# Mutating a nanobody against Mini-ribonuclease 3

The surface this nanobody covers on its target, Mini-ribonuclease 3 from Bacillota, is built from helices and neighbouring loops. Every structure and outcome here is computed, not measured.

Target sequence: MDNQSLEPRGIKPEESPSLVLAYIGDAVYELAVREYLVQRGMVKVNQLHRTAVKYVRAGAQAKALFSLEDKLSEEEMAVVRRGRNAKSGTPPKGACVLEYRHATALEALIGYLYFKERHERVREIISMAVNEISRQ

Starting nanobody: QVQLQESGGGLVQAGGSLRLSCAASGTIYRIYASGWYRQAPGKEREFVATIFDDGDTQYADSVKGRFTISRDNAKNTVYLQMNSLKPEDTAVYYCAVLARSGGVNLYWGQGTQVTVSS

In silico complex, binder last:
């Protein structure tokens, strides 16, 4: 266990493809949403799943990103623009490309900050996103 | 409350050109992205082109090199220049806009018919 640490070379998020960052950011964001719902007393898994969809669907993530627009640093905005511009082929059925690209941008930002080990900033970004979506 | 008015559709021979316009009106504080989609009879709506607020563009592979999306920010209008039209381009073309008008919402136009004859 003590000698089981990963390779000493970490992930360099500046050099990582935006879709790889979004892949990780998707998981980080969803974990945070699930923790939020459990902490609010929701214990039935079917209810958790249905409620979590409200926060993780592309339209909600896109709206959350726009609510953050004036609170991001230049570095963070650069990550968002790269994530928005990353091509991932055909969007999921029923998704608007405009919303899907911005949802990917939010996830890429979260993944970037996660790999930078800026965990307080990750929590701050996700908290603002969840709060925006909850006000609906 | 944002309304989108599409224009510029019509009938054209294969190889021809059309320019679609989509004017946004109403209370608009900011436009984050504008795009064009199309739907042929019996088919799912498909992505055609997007322009973002910083001027970056994206296109479906089927239209790349033939179609150009552009905008006029002073008029809140987005355009689709369609060149080298093919019968396969026949569809209803829809404008979509992500805009802040209070909250941020996705708005859709009513569509304009494009018909390309062989």
């Amino acid at each position: 266990m003590d000698n089981q640490s990963l390779e000493p070379r970490g992930i360099k998020p500046e050099e990582s493809p935006s879709l790889v960052l979004a892949y990780i950011g998707d998981a980080v964001y969803e974990l945070a949403v699930r923790e939020y719902l459990v902490q609010r007393g929701m214990v039935k898994v079917n209810q958790l799943h249905r409620t979590a969809v409200k926060y993780v669907r592309a339209g909600a993530q896109a709206k959350a990103l726009f609510s953050l627009e004036d609170k991001l640093s230049e570095e963070e905005m650069a990550v968002v623009r790269r994530g928005r511009n990353a091509k991932s082929g055909t969007p999921p059925k029923g998704a608007c490309v405009l919303e899907y690209r911005h949802a990917t941008a939010l996830e890429a930002l979260i993944g970037y900050l996660y790999f930078k080990e800026r965990h307080e900033r990750v929590r701050e970004i996700i908290s603002m996103a969840v709060n925006e979506i909850s006000r609906q | 409350q944002v309304q989108l008015q599409e224009s510029g559709g019509g009938l054209v021979q294969a190889g021809g050109s059309l320019r679609l316009s989509c004017a946004a009106s109403g209370t608009i504080y900011r436009i984050y992205a504008s795009g064009w989609y199309r739907q042929a009879p019996g088919k799912e709506r498909e992505f055609v082109a997007t322009i973002f607020d910083d001027g970056d563009t994206q296109y479906a592979d089927s239209v790349k090199g033939r179609f150009t999306i552009s905008r006029d920010n002073a008029k809140n209008t987005v355009y689709l220049q369609m060149n080298s039209l093919k019968p396969e381009d026949t569809a209803v073309y829809y404008c979509a806009v992500l805009a802040r008008s209070g909250g941020v919402n996705l708005y859709w136009g009513q569509g304009t018919q494009v018909t390309v004859s062989s």

Numbering runs sequentially along each chain, without an antibody scheme. Each round mutates the working design, the best so far, and is compared with it. The starting nanobody has no reliable modelled placement, so its contacts are unknown.

## Round 1

What does D56S, replacing an acid in CDR2 with a small hydroxyl, do? It is predicted to be tolerated, ranking about level, and the working design stays. S56 hydrogen-bonds to target N85, without evident overall gain.

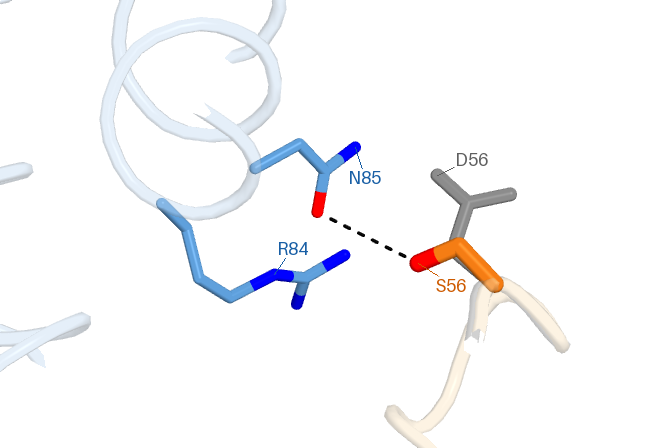
D56S near target R84 and N85, with the old side chain gray, the new one orange and target residues blue. Each close-up shows one of several predicted models, with close polar atoms joined by dashes; the discussion ignores those that don't recur across predictions.

## Round 2

How does D53E, lengthening a CDR2 acid, fare? It underperforms in silico and is dropped. The placement remains uncertain, so contacts offer no explanation.

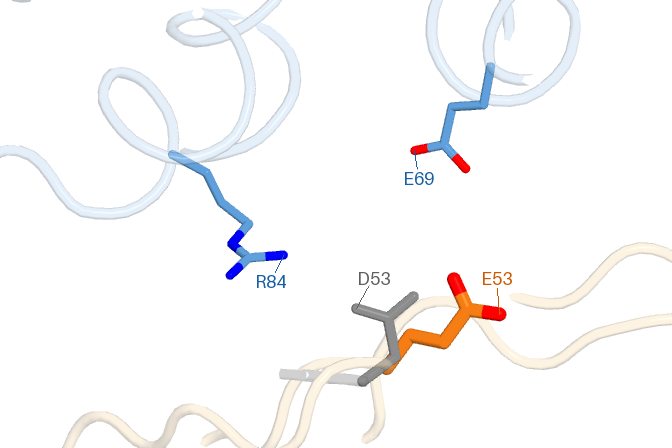
D53E near target E69 and R84.

## Round 3

What follows from L106F, which adds an aromatic ring to CDR3? Predicted affinity falls, and leucine stays. Again, there is no dependable complex to interpret.

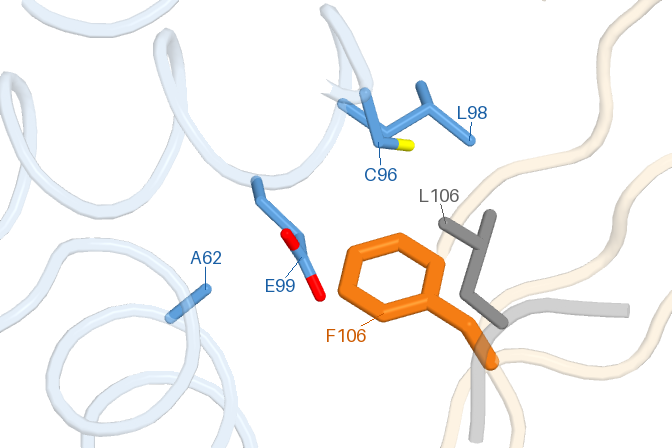
L106F near target C96, L98 and E99.

## Round 4

What happens when Q58L removes a CDR2 amide and A96W adds bulk at the base of CDR3? The pair is predicted to be harmful and is discarded. The binder remains unplaced, and neither mutation can be singled out.

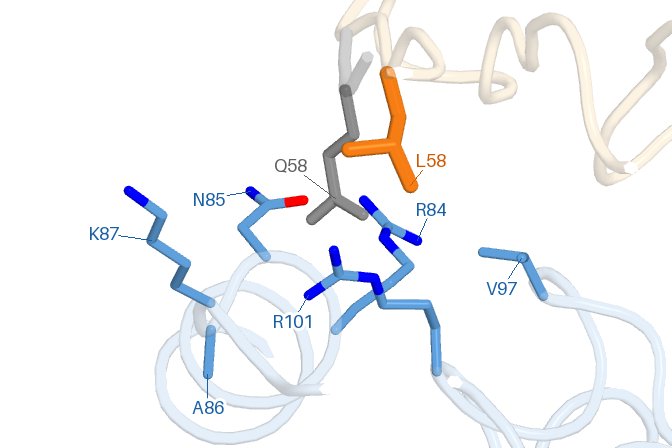
Q58L near target N85 and R101.

## Round 5

What does S34A, removing a hydroxyl from CDR1, change? Predicted affinity rises, and this becomes the working design. The binder now has a credible placement, with A34 just grazing target L98. Alanine may suit that nonpolar neighbour better, though so light a contact explains little.

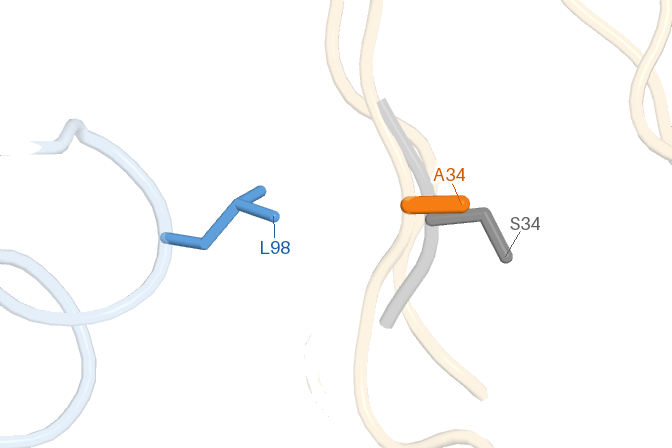
S34A near target L98.

## Round 6

How does L106Y fare, given that this CDR3 leucine now rests against target C96 and E99? Predicted affinity falls sharply, so it is rejected. The placement becomes uncertain. Since phenylalanine also lost ground, the site probably has little room for a ring.

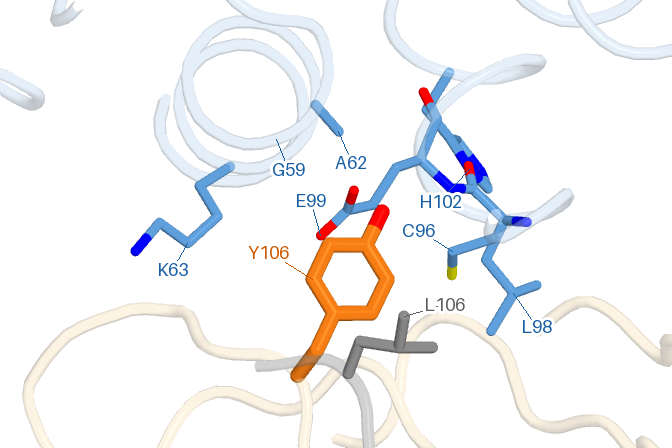
L106Y near target C96, L98 and E99.

## Round 7

What does D54L do to a CDR2 position that forms a salt bridge with target R84? It is predicted to be very damaging, and aspartate stays. The model no longer places the binder reliably, plausibly because leucine cannot balance the arginine's charge.

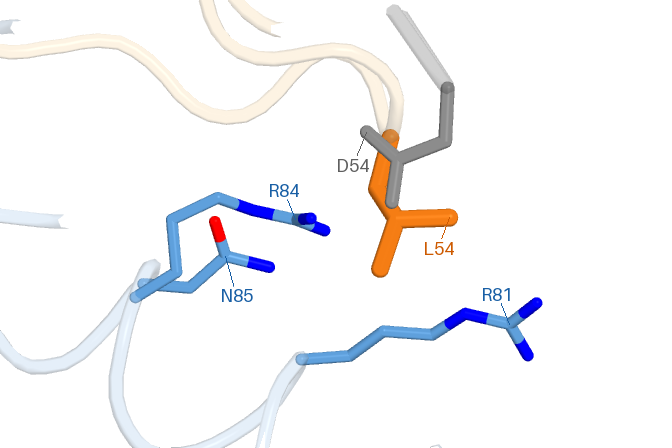
D54L near target R81, R84 and N85.

## Round 8

What comes of Y32L, where the CDR1 tyrosine leans on target F66? It outperforms the working design in silico and is carried forward. L32 still meets F66, and a smaller, wholly nonpolar side chain may fit that ring more comfortably.

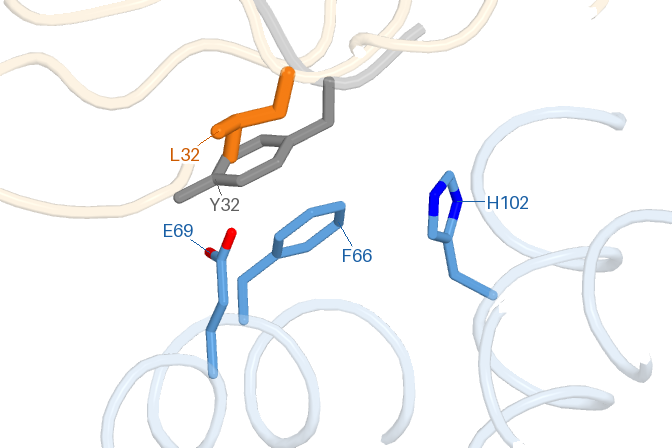
Y32L near target F66, E69 and H102.

## Round 9

How do L32Y and A33S act together in CDR1, where L32 contacts target F66 and A33 brushes target L98 and H102? Predicted affinity falls, and neither is kept. The contacts are essentially unchanged. Round 8 suggests that restoring tyrosine contributes, while serine's effect is unknown.

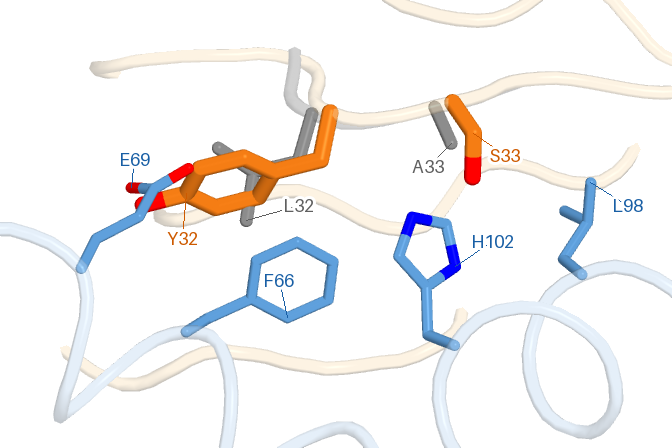
L32Y and A33S near target F66, L98 and H102.

## Round 10

What about V104M, lengthening a CDR3 side chain that lies against target F66? It underperforms badly in silico, so valine remains. The placement is again unreliable, perhaps because this spot needs a short, branched shape.

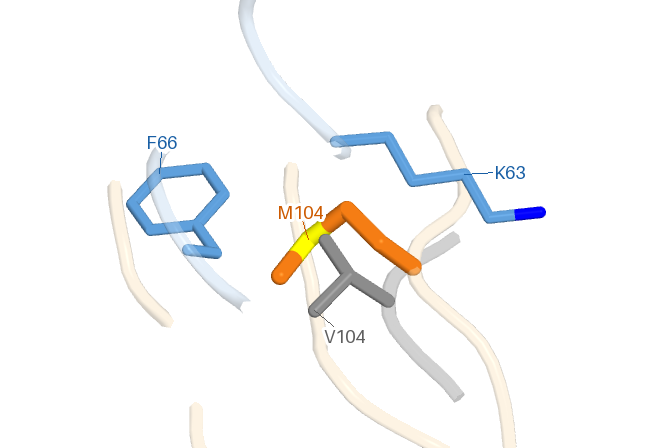
V104M near target K63 and F66.

## Round 11

What do T50V and G103D do together? In CDR2, T50 touches target L98, while G103 in CDR3 has no lasting partner. Predicted affinity rises greatly, and both enter the working design.

V50 keeps its contact, and binder A33 and L106 now also press on target L98. Binder D53 no longer lies close to the like-charged target E69, although D103 sits near another acid, target E132. Swapping threonine's hydroxyl for a methyl plausibly improves the nonpolar packing, but neither mutation is tested alone.

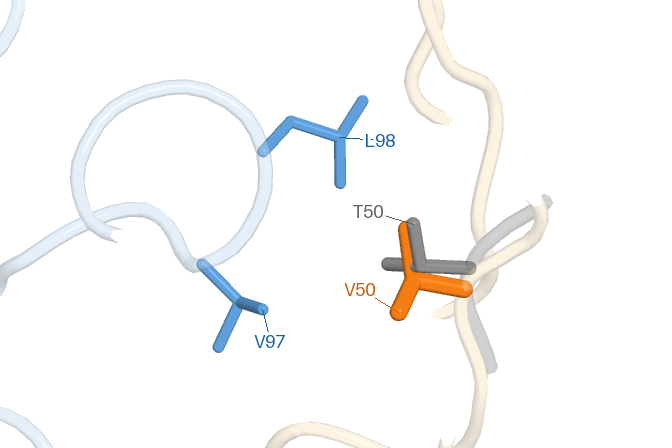
T50V near target V97 and L98.

## Round 12

How does F52D fare, when this CDR2 ring lies against target R84, R101 and H102? It is predicted to be very harmful and is set aside.

D52 forms salt bridges with R84 and R101, and binder V50 reaches R101. However, the H102 contact disappears, as do binder Q58's hydrogen bond to the target N85 backbone and binder L106's contact with target L98. Charge pairing apparently cannot replace the ring's broad packing surface.

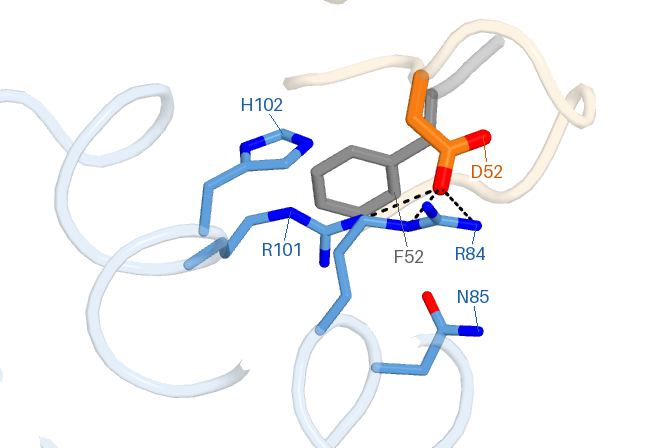
F52D near target R84, R101 and H102.

## Round 13

What results from F52Y with N105K? F52 contacts target R84, R101 and H102, whereas N105 in CDR3 makes no consistent contact. The pair underperforms in silico, leaving the working design unchanged. Y52 retains R84 and H102 but loses R101, and K105 finds no stable partner. The added hydroxyl may shift the ring, though either mutation could be responsible.

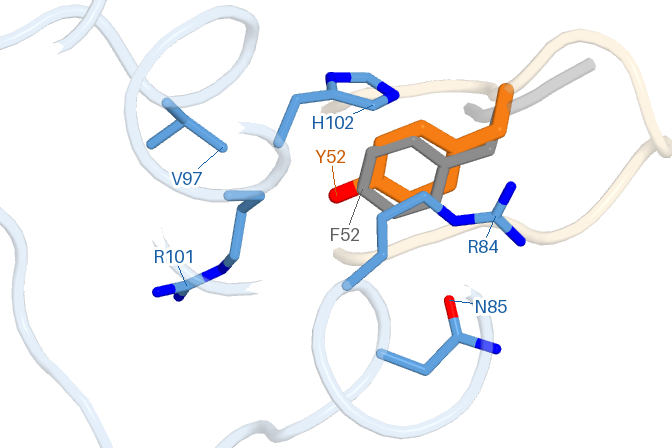
F52Y near target R84, R101 and H102.

## Round 14

What is the effect of R30H, where the CDR1 arginine forms a salt bridge with target E69? Predicted affinity falls, so arginine is retained. H30 holds no steady contact, probably because histidine is shorter and mostly uncharged.

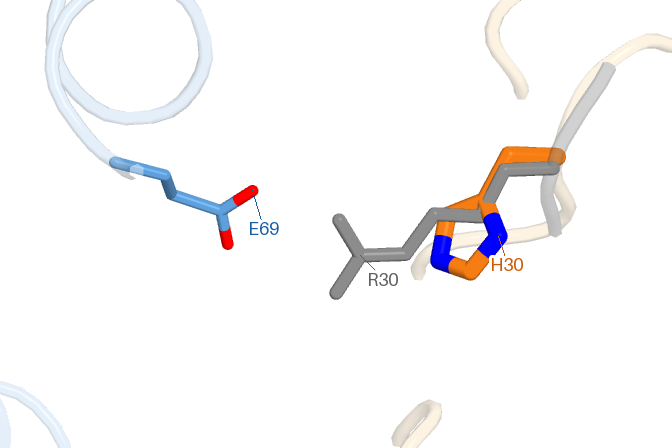
R30H near target E69.

## Round 15

How does F52Y combine with R100S? F52 rests on target R84, R101 and H102, and R100 in CDR3 hydrogen-bonds to the target F66 backbone. The combination is predicted to be severely damaging and is not adopted.

Y52 again loses R101, and S100 touches F66 without the hydrogen bond. Binder R30 gains contact with F66 and binder D103 hydrogen-bonds to target Q136, but binder D53 moves near target E69. The steeper drop than in round 13 hints that R100 matters, without isolating it.

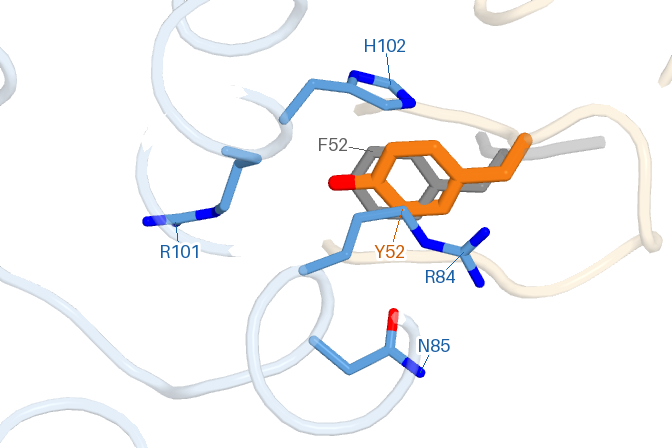
F52Y near target R84, R101 and H102.

## Round 16

What does L32N do where the CDR1 leucine meets target F66? Predicted affinity falls steeply, and leucine stays. N32 still touches F66, but binder D53 approaches target E69 and binder L106 leaves target L98. A polar amide likely suits the ring poorly and unsettles the wider fit.

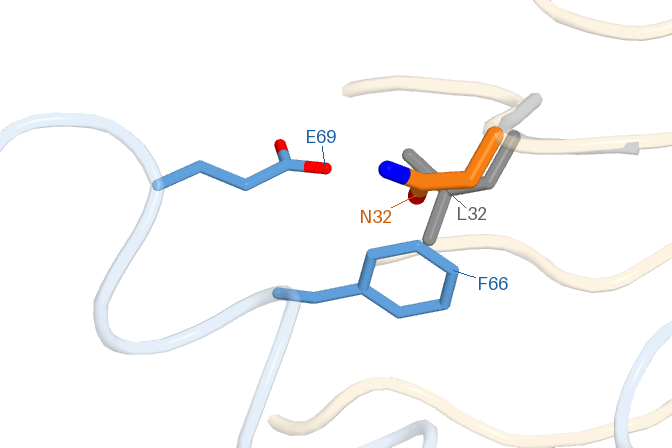
L32N near target F66 and E69.

## The final design

The best design comes from round 11 and carries Y32L, S34A, T50V and G103D. It far outperforms the start in silico, with a confidently predicted interface.

Final nanobody: QVQLQESGGGLVQAGGSLRLSCAASGTIYRILAAGWYRQAPGKEREFVAVIFDDGDTQYADSVKGRFTISRDNAKNTVYLQMNSLKPEDTAVYYCAVLARSGDVNLYWGQGTQVTVSS

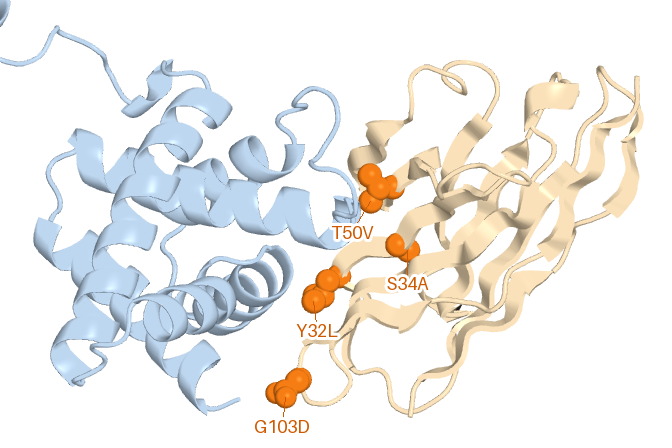
The final complex, with the target pale blue, the binder pale orange and side chains that differ from the start as orange spheres.

## What this target wants

The predictions favor compact nonpolar side chains around target F66 and L98. Binder L32 and V104 meet F66, binder A33, V50 and L106 meet target L98, and the binder's own L98 touches both. Alanine is preferred to serine at binder position 34, and phenylalanine fares best at 52, against target R84, R101 and H102.

Around this core, the models favor complementary charges. Binder D53, D54 and D56 pair with target R84, D54 also with R81, and binder R30 with target E69. Binder Q58 hydrogen-bonds to target N85 and R101, and binder R100 to the F66 backbone. Framework contacts go untested: binder Y37, F47 and W108 cover target C96 and V97, while binder E44 and D61 pair with target K93 and K87, respectively.

In the binder, the predictions argue against rings at 106, methionine at 104, tyrosine or asparagine at 32, and losing the charge at 30 or 54. Aspartate at 52 shows that new salt bridges can accompany much weaker predicted binding when packing is lost.